Q: Which surface of the target, a HicA family toxin from a type II toxin-antitoxin system of Cyanobacteriota, does this nanobody cover? Here are the two chains, each numbered sequentially from its first residue.
Target: MPRKIRNYKAELIALGFVQRRGKGSHQNWKHPQLQLLITIAFTNGEDTPLYLEKLLKQAIQELETIAAEESEE
Starting binder: QVQLVETGGGLVQPGGSLKLSCAASGSDSIFNAMGWYRQAPGKQRELVATMNINGNIMSEDSVKGRFTISRDNAKNTVYLQMNSLKPEDTAVYYCNAVGLLRRLRYYWGQGTQVTVSS

A: It covers two helical stretches of the toxin. The first runs from Arg6 to Leu15 and offers a nonpolar strip, Ala10, Ile13, Ala14 and Leu15, edged by the charged Arg6, Lys9 and Glu11. The second contributes Ile60, Leu63, Glu64, Ala67, Ala68 and Ser71. The binder's CDR2 lies on the first stretch, while its CDR3 reaches both. Structures and effects alike are computed, with each predicted complex scored at its interface; nothing here is a laboratory measurement.

Q: Take Y106H first. Tyr106 is in the binder's CDR3, where it hydrogen-bonds to the target's Glu11 and packs against it. What does His do there?

A: The design underperforms the baseline in silico, so Tyr106 stays. The model doesn't settle on a placement for His106, so its new contacts can't be read. A plausible reason is that His has a smaller ring and lacks Tyr's hydroxyl, leaving it less able to both pack on Glu11 and bond to it.

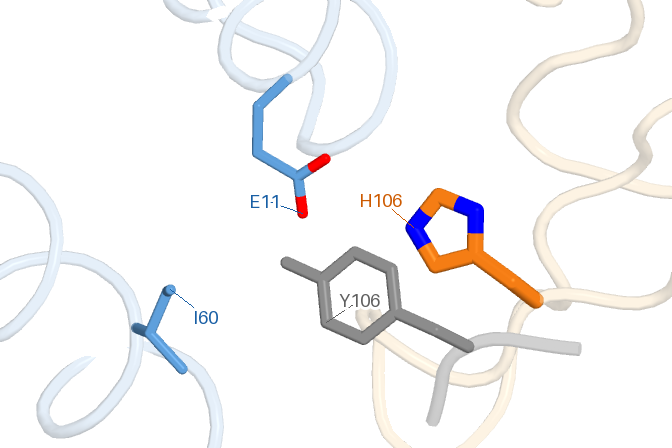
Y106H beside the target's Glu11 and Ile60, with the old side chain in gray, the new one in orange and the target's residues in blue. Throughout, dashed lines are the polar contacts of just the one model drawn; a bond that most other predictions lack is treated as absent in the text.

Q: Next, R103W and L104Y together, neighbours in CDR3. Arg103 only comes near the target's Glu64. Leu104 packs on the target's Leu15 and Ile60, and its backbone hydrogen-bonds to Glu64. How does the pair fare?

A: The predicted effect is strongly negative, and the baseline is unchanged. Neither new side chain has a reliable modelled position. Two large aromatic residues side by side may be too bulky for this part of the interface, but the design can't show which mutation does the harm.

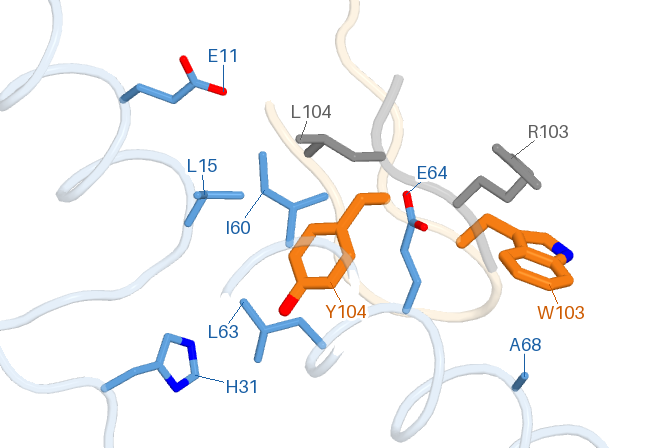
R103W and L104Y, with the target's Glu11, Leu15, His31, Ile60, Leu63, Glu64 and Ala68.

Q: What about R102N? Arg102 is also in CDR3, and it hydrogen-bonds to the target's Ser71.

A: This one scores level with the baseline, and it is not carried forward. Asn102 loses the bond to Ser71 and only comes near Glu64. Since the loss costs nothing noticeable, the bond to Ser71 probably adds little to the predicted binding.

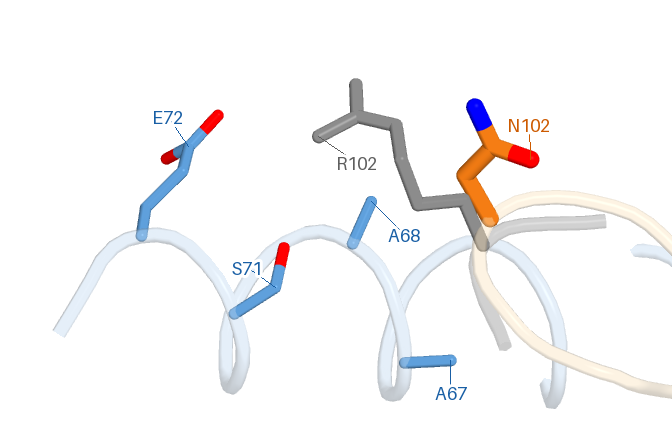
R102N, with the target's Ala67, Ala68, Ser71 and Glu72.

Q: Now N52R with V98I. Asn52, in CDR2, packs on the target's Ile13, and its side chain hydrogen-bonds to that residue's backbone. Val98, in CDR3, packs on the target's Ala14. What happens when both change?

A: The design falls far below the baseline in silico, and both mutations are dropped. The model places neither Arg52 nor Ile98 with confidence. Arg is much longer than Asn and carries a charge, so it may not fit against Ile13 as Asn does. Ile98 adds only a little bulk, but its share of the loss can't be separated.

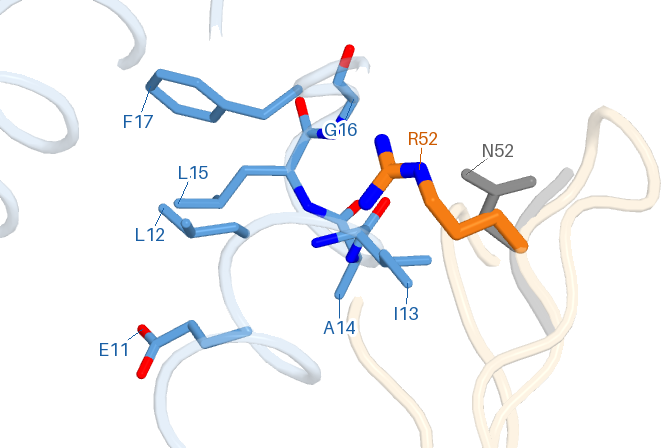
N52R laid onto the earlier design's pose, with the target's Glu11, Leu12, Ile13, Ala14, Leu15, Gly16 and Phe17.

Q: And L101V? Leu101 is in CDR3, with no more than a slight approach to the target's Ala67.

A: It outperforms the baseline in silico, so Val101 is carried forward. The contacts don't say why: Val101 comes near Ala67 just as Leu101 did, and no other contact changes. The mutation trims a nonpolar side chain without altering its character.

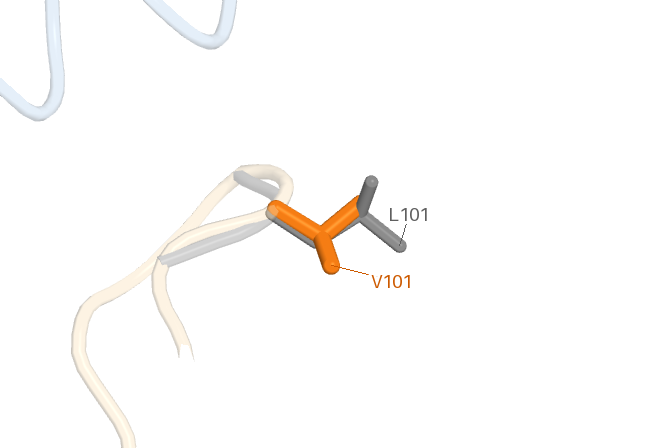
L101V in CDR3, where no target residue is close enough to be drawn.

Q: With Val101 in the baseline, consider M58I. Met58 is in CDR2 and packs on the target's Arg6 and Lys9.

A: There is no clear difference, and Met58 stays for now. Ile58 gives up Arg6, keeps Lys9 and adds Ala10 and Ile13. Both side chains are nonpolar and of similar size, which may be why the exchange comes out even.

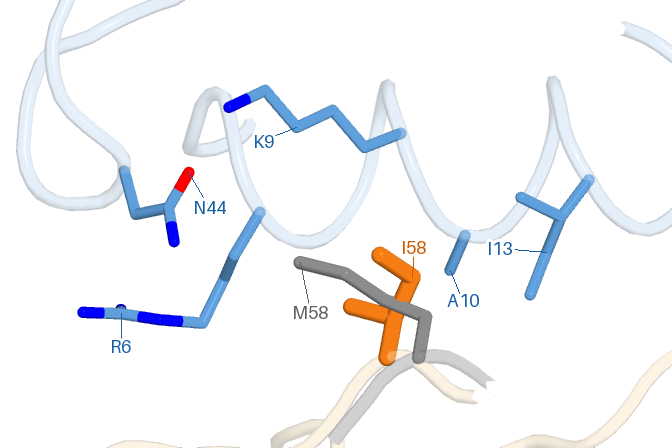
M58I, with the target's Arg6, Lys9, Ala10, Ile13 and Asn44.

Q: A33S and N52E come as a pair. Ala33, in CDR1, packs on the target's Ala14; Asn52 still holds the backbone of Ile13. What is predicted?

A: A strongly negative effect, and neither mutation is kept. Neither replacement has a dependable position in the model. Glu52 brings a negative charge to a spot beside nonpolar Ile13, a likely disadvantage, though Ser33 may contribute too. N52R also did badly in company, so position 52 has yet to accept a charged residue of either sign.

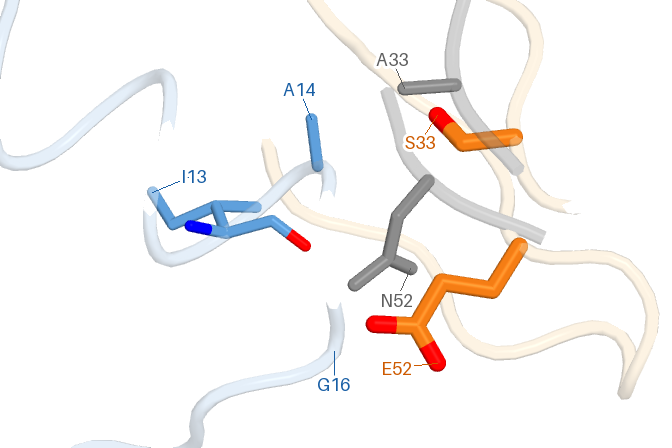
A33S and N52E, with the target's Ile13, Ala14 and Gly16.

Q: L104Y has so far been seen only beside R103W. What does it do alone on the current baseline?

A: It underperforms, though less severely than the pair did on the earlier baseline, and Leu104 remains. Tyr104 still packs on the target's Leu15 and Ile60, and its backbone still bonds to Glu64. The one listed loss is elsewhere: the binder's Gln44 no longer packs on the target's Met1. Tyr's larger, partly polar side chain may simply suit this nonpolar site less well than Leu.

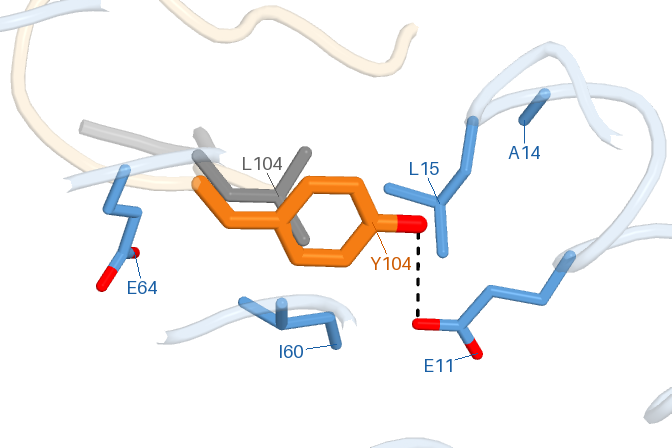
L104Y, with the target's Glu11, Ala14, Leu15, Ile60 and Glu64.

Q: M58I returns, this time with N56I. Asn56 is also in CDR2 and only comes near the target's Ile13. What does the pair do?

A: The predicted effect is positive, and both mutations join Val101 in the baseline. Ile58 packs on Lys9 and Ile13, while Ile56 gets no closer to Ile13 than Asn56 did. The binder's Asn32 gains a side-chain hydrogen bond to the backbone of the target's Ala14, but Leu47 loses its backbone bond to Asn7 and its packing on Ala10. M58I alone made no difference, so the gain needs N56I, either by itself or in combination. More nonpolar surface near Ile13 may help.

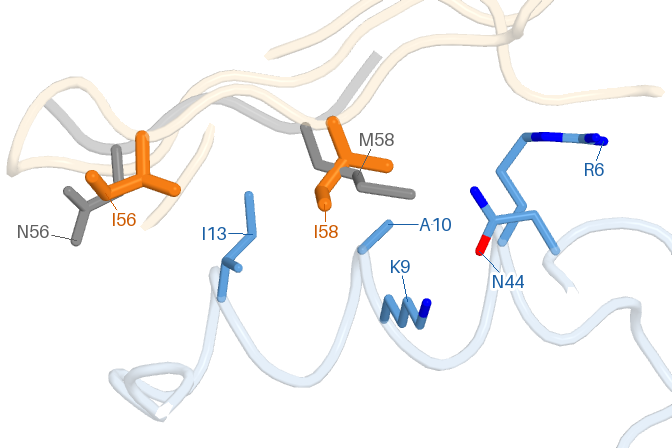
N56I and M58I, with the target's Arg6, Lys9, Ala10, Ile13 and Asn44.

Q: Then S59F with R102G. Ser59, in CDR2, sits near the target's Arg6 without firm contact. Arg102 now comes near Glu64, Ala67 and Ser71, but no longer bonds to any of them.

A: The design underperforms in silico, and the baseline stands. Phe59 finds no steady partner on the target, and Gly102 stays near the same residues, plus Ala68. The binder's Asp61 even gains a salt bridge with the target's Arg6. The contacts therefore don't explain the decline, and they show that one added salt bridge doesn't guarantee a better prediction.

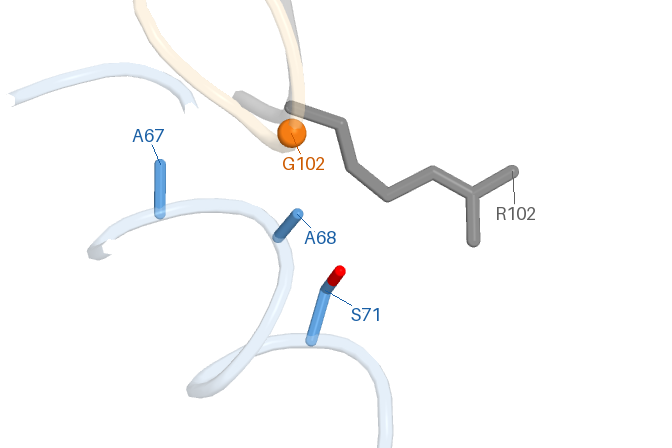
R102G, with the target's Ala67, Ala68 and Ser71.

Q: Does L104Y behave differently now that Ile56 and Ile58 are in place?

A: It does worse still: the predicted effect is strongly negative, and Leu104 stays. Yet Tyr104 keeps Leu15, Ile60 and the backbone bond to Glu64, adds packing on Glu11, and the binder's Leu100 gains packing on the target's Leu63. More contacts don't mean a better score here. Tyr's size and polar hydroxyl remain the likeliest objection, though the contact list doesn't prove it.

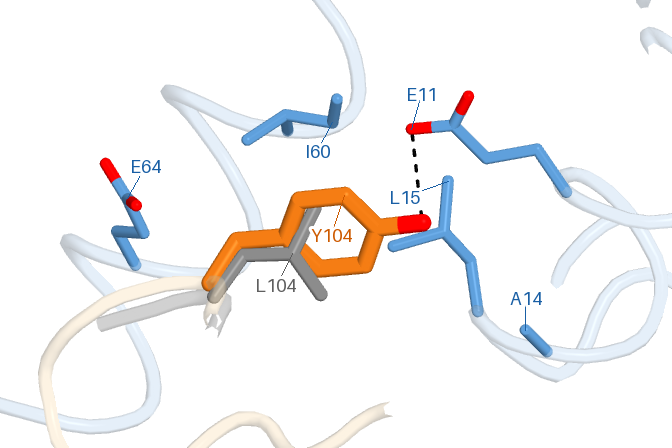
L104Y on the updated baseline, with the target's Glu11, Ala14, Leu15, Ile60 and Glu64.

Q: What about I58H? Ile58 packs on the target's Lys9 and Ile13.

A: It underperforms by a wide margin, and Ile58 is kept. His58 hydrogen-bonds to the backbone of Arg6 and packs on Lys9, Ala10 and Ile13. The binder's Glu46 forms a salt bridge with Arg6, and Leu47 regains its backbone bond to Asn7 and its packing on Ala10. Against all that, Asn32 loses its bond to Ala14's backbone. A polar ring may be a poor substitute for a nonpolar side chain beside Ile13.

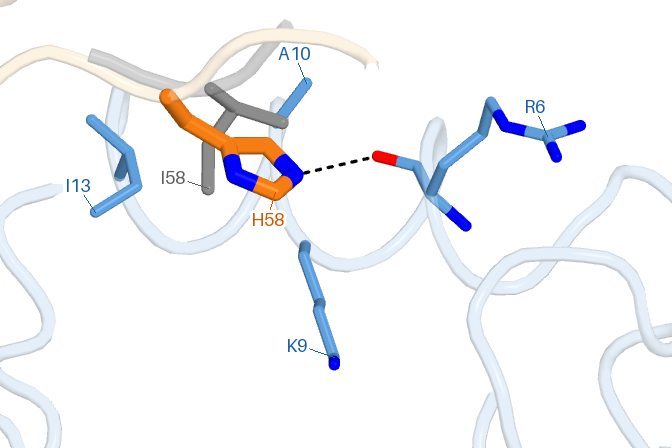
I58H, with the target's Arg6, Lys9, Ala10 and Ile13.

Q: Now N32Y with L104K. Asn32, in CDR1, bonds through its side chain to Ala14's backbone, and Leu104 keeps its place against Leu15 and Ile60.

A: This pair falls far short of the baseline and is rejected. The model is unsure of both new side chains. Lys104 would bring a positive charge to a site bordered by Leu15 and Ile60, which is a probable problem. Tyr32 may matter as well, since it replaces the residue that held Ala14's backbone.

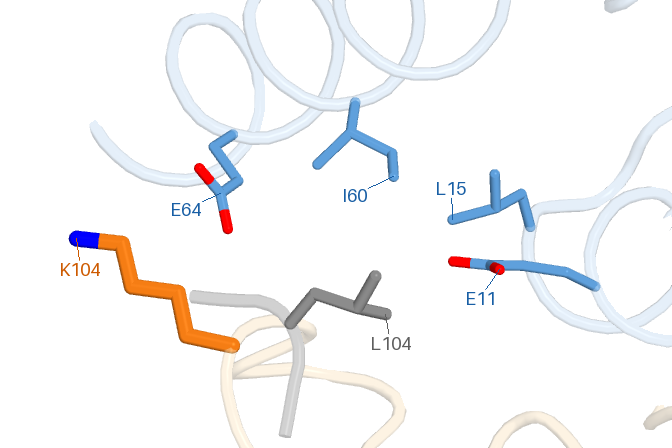
L104K laid onto the earlier design's pose, with the target's Glu11, Leu15, Ile60 and Glu64.

Q: I58T and Y106W change CDR2 and CDR3 at once. How does the design compare?

A: Much worse in silico, so Ile58 and Tyr106 both stay. Neither Thr58 nor Trp106 is placed reliably. Thr is smaller and more polar than Ile, so it probably offers less to Ile13. Trp is aromatic like Tyr but lacks its hydroxyl. The two effects can't be told apart.

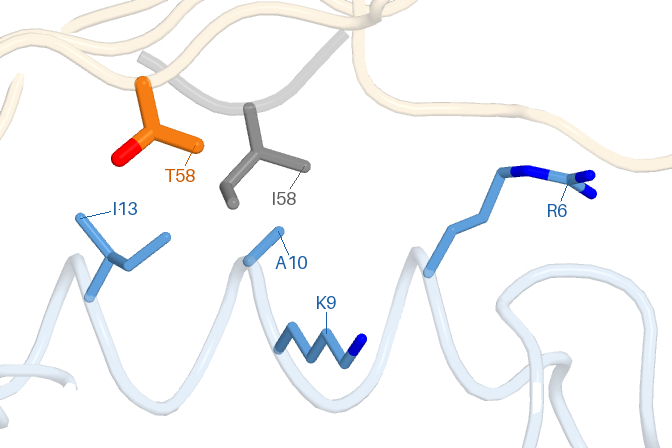
I58T, with the target's Arg6, Lys9, Ala10 and Ile13.

Q: What if both CDR2 isoleucines change, as I56A and I58D?

A: The predicted effect is strongly negative, and the baseline doesn't move. Ala56 packs on the target's Val18, while Asp58 keeps Ile13 but loses Lys9. Other contacts rearrange: Asn32 bonds to Leu15's backbone instead of Ala14's, and Asn52 adds packing on Gly16 and a bond to Phe17's backbone. Meanwhile Leu47 loses Arg6 and Thr50 loses Ala10. A negative charge against nonpolar Ile13 is a likely drawback, although I56A shares the result.

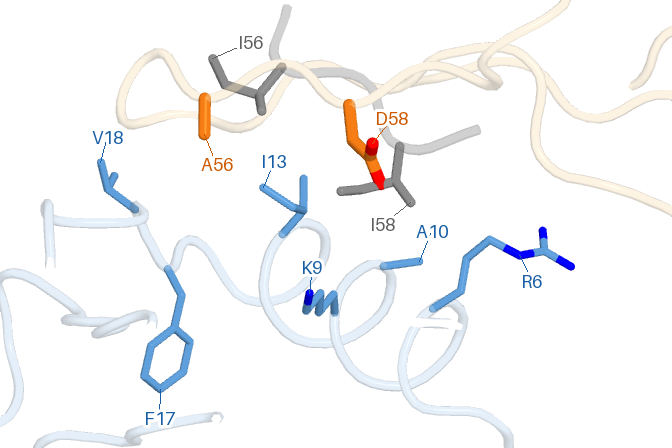
I56A and I58D, with the target's Arg6, Lys9, Ala10, Ile13, Phe17 and Val18.

Q: Back in CDR3, R102P comes with L104R. What is the verdict there?

A: Far below the baseline, and neither is adopted. Both new side chains lack a trustworthy position. Arg104, like Lys104 before it, puts a positive charge where Leu104 meets Leu15 and Ile60, so a charge mismatch is a reasonable guess. Pro102 could also disturb the loop, and the pair doesn't separate the two.

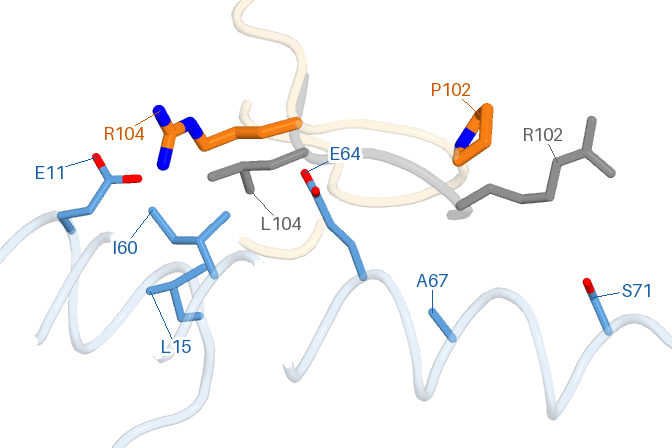
R102P and L104R, with the target's Glu11, Leu15, Ile60, Glu64, Ala67 and Ser71.

Q: And R102L with L104S, at the same two positions?

A: Again the design underperforms heavily, and the baseline holds. The modelled positions of Leu102 and Ser104 are uncertain. Ser is small and polar, so it probably can't fill the nonpolar space that Leu104 occupies. Leu102's own effect remains unknown.

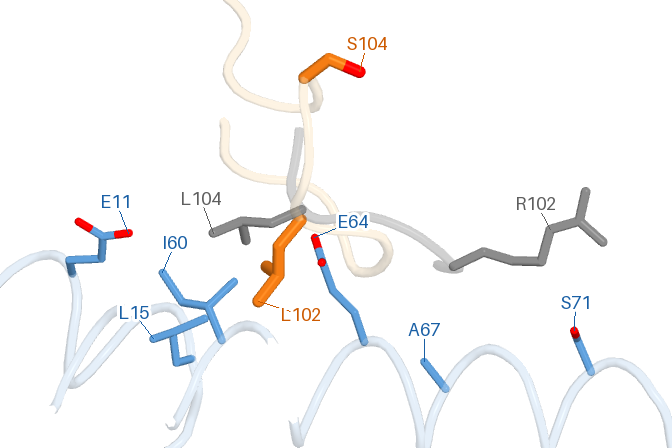
R102L and L104S laid onto the earlier design's pose, with the target's Glu11, Leu15, Ile60, Glu64, Ala67 and Ser71.

Q: I58L is a milder swap in CDR2, paired here with Y106H. Does it hold up?

A: No, the design is far worse in silico, and both original residues stay. Leu58 packs on Lys9, Ala10 and Ile13, and Leu47 regains Ala10. But His106 keeps only the hydrogen bond to Glu11, not the packing, and Asn32 loses Ala14's backbone. Y106H alone was also unfavourable, so the smaller ring may account for part of this; I58L has no test of its own.

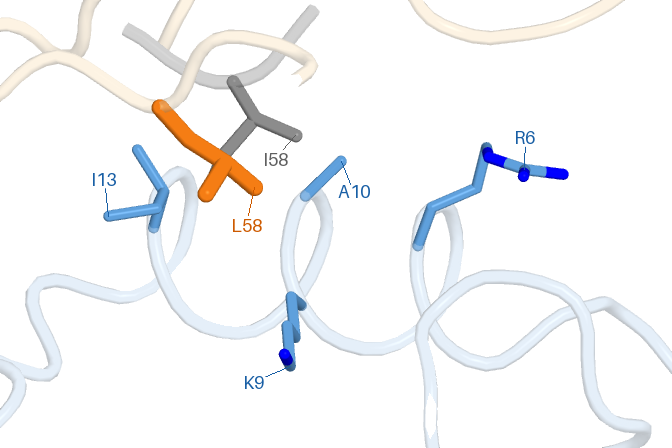
I58L, with the target's Arg6, Lys9, Ala10 and Ile13.

Q: Consider I57T with R105T. Ile57, in CDR2, only comes near the target's Ile13, and Arg105, in CDR3, has no steady contact with the target.

A: The pair outperforms the baseline, and both mutations are carried forward. Neither threonine makes a firm new contact. The changes appear elsewhere: the binder's Asp61 forms a salt bridge with the target's Arg6, and Leu104 adds packing on Glu11. The pairing of opposite charges may help, but the same salt bridge appeared with S59F and R102G in a weaker design, so it can't be the whole story. Nor can either threonine be credited alone.

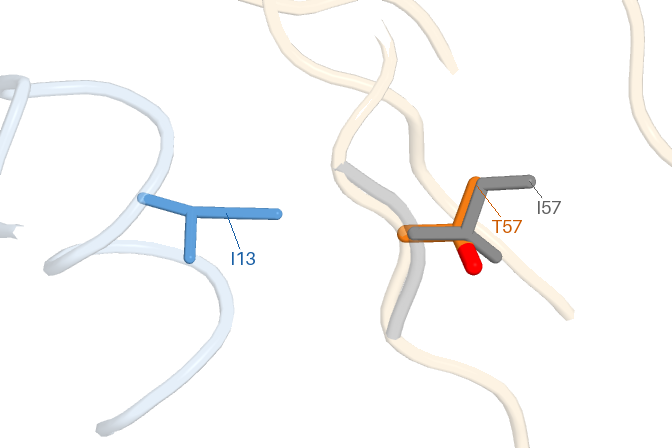
I57T, with the target's Ile13.

Q: Where does that leave the best design?

A: It carries L101V, N56I, M58I, I57T and R105T, and it outperforms the starting binder by a large margin in silico, with a confidently predicted interface. Whether it binds in reality is unknown.
Final binder: QVQLVETGGGLVQPGGSLKLSCAASGSDSIFNAMGWYRQAPGKQRELVATMNINGITISEDSVKGRFTISRDNAKNTVYLQMNSLKPEDTAVYYCNAVGLVRRLTYYWGQGTQVTVSS

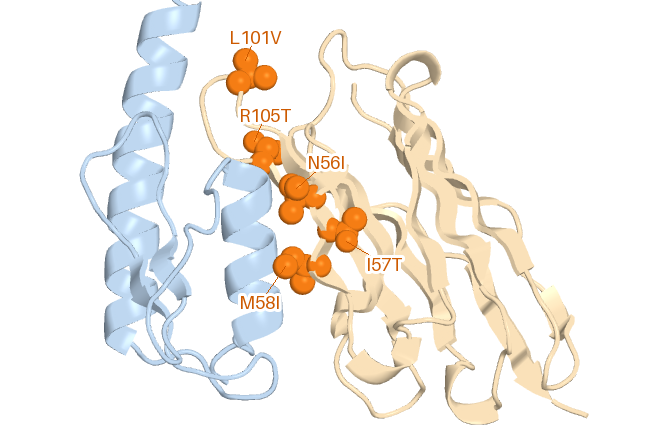
The whole final complex, with the target in pale blue, the binder in pale orange and the side chains that differ from the start as orange spheres.

Q: So what does this target want from a binder?

A: The predictions favor a nonpolar CDR3 residue between Leu15 and Ile60 of the target. Leu104 fills that role, and Tyr, the one replacement tested alone, does worse there. Lys, Arg and Ser also fail, though always alongside another mutation. At position 106, they favor Tyr, which both packs on and bonds to Glu11; His is worse alone, and Trp fails in a pair.

Beside Lys9 and Ile13, position 58 favors a nonpolar side chain. Met and Ile score alike, His is much worse, and Thr, Asp and Leu appear only in failed pairs. Asn52 and Asn32 hold the backbones of Ile13 and Ala14, and they are best kept: every design that replaces either one does far worse, though never with that mutation alone. Small nonpolar residues at 33 and 98 suit Ala14, with their own importance still untested. Near Arg6, an acidic residue such as Asp61 is a sensible partner, but not a sufficient one.

The edges look more forgiving. Arg102 can become Asn at no clear cost, and the gains come with changes at 56, 57, 101 and 105, which touch the target lightly or not at all. The main things to avoid are charge or extra bulk at 104, polar replacements at 58, and counting contacts as if more were always better.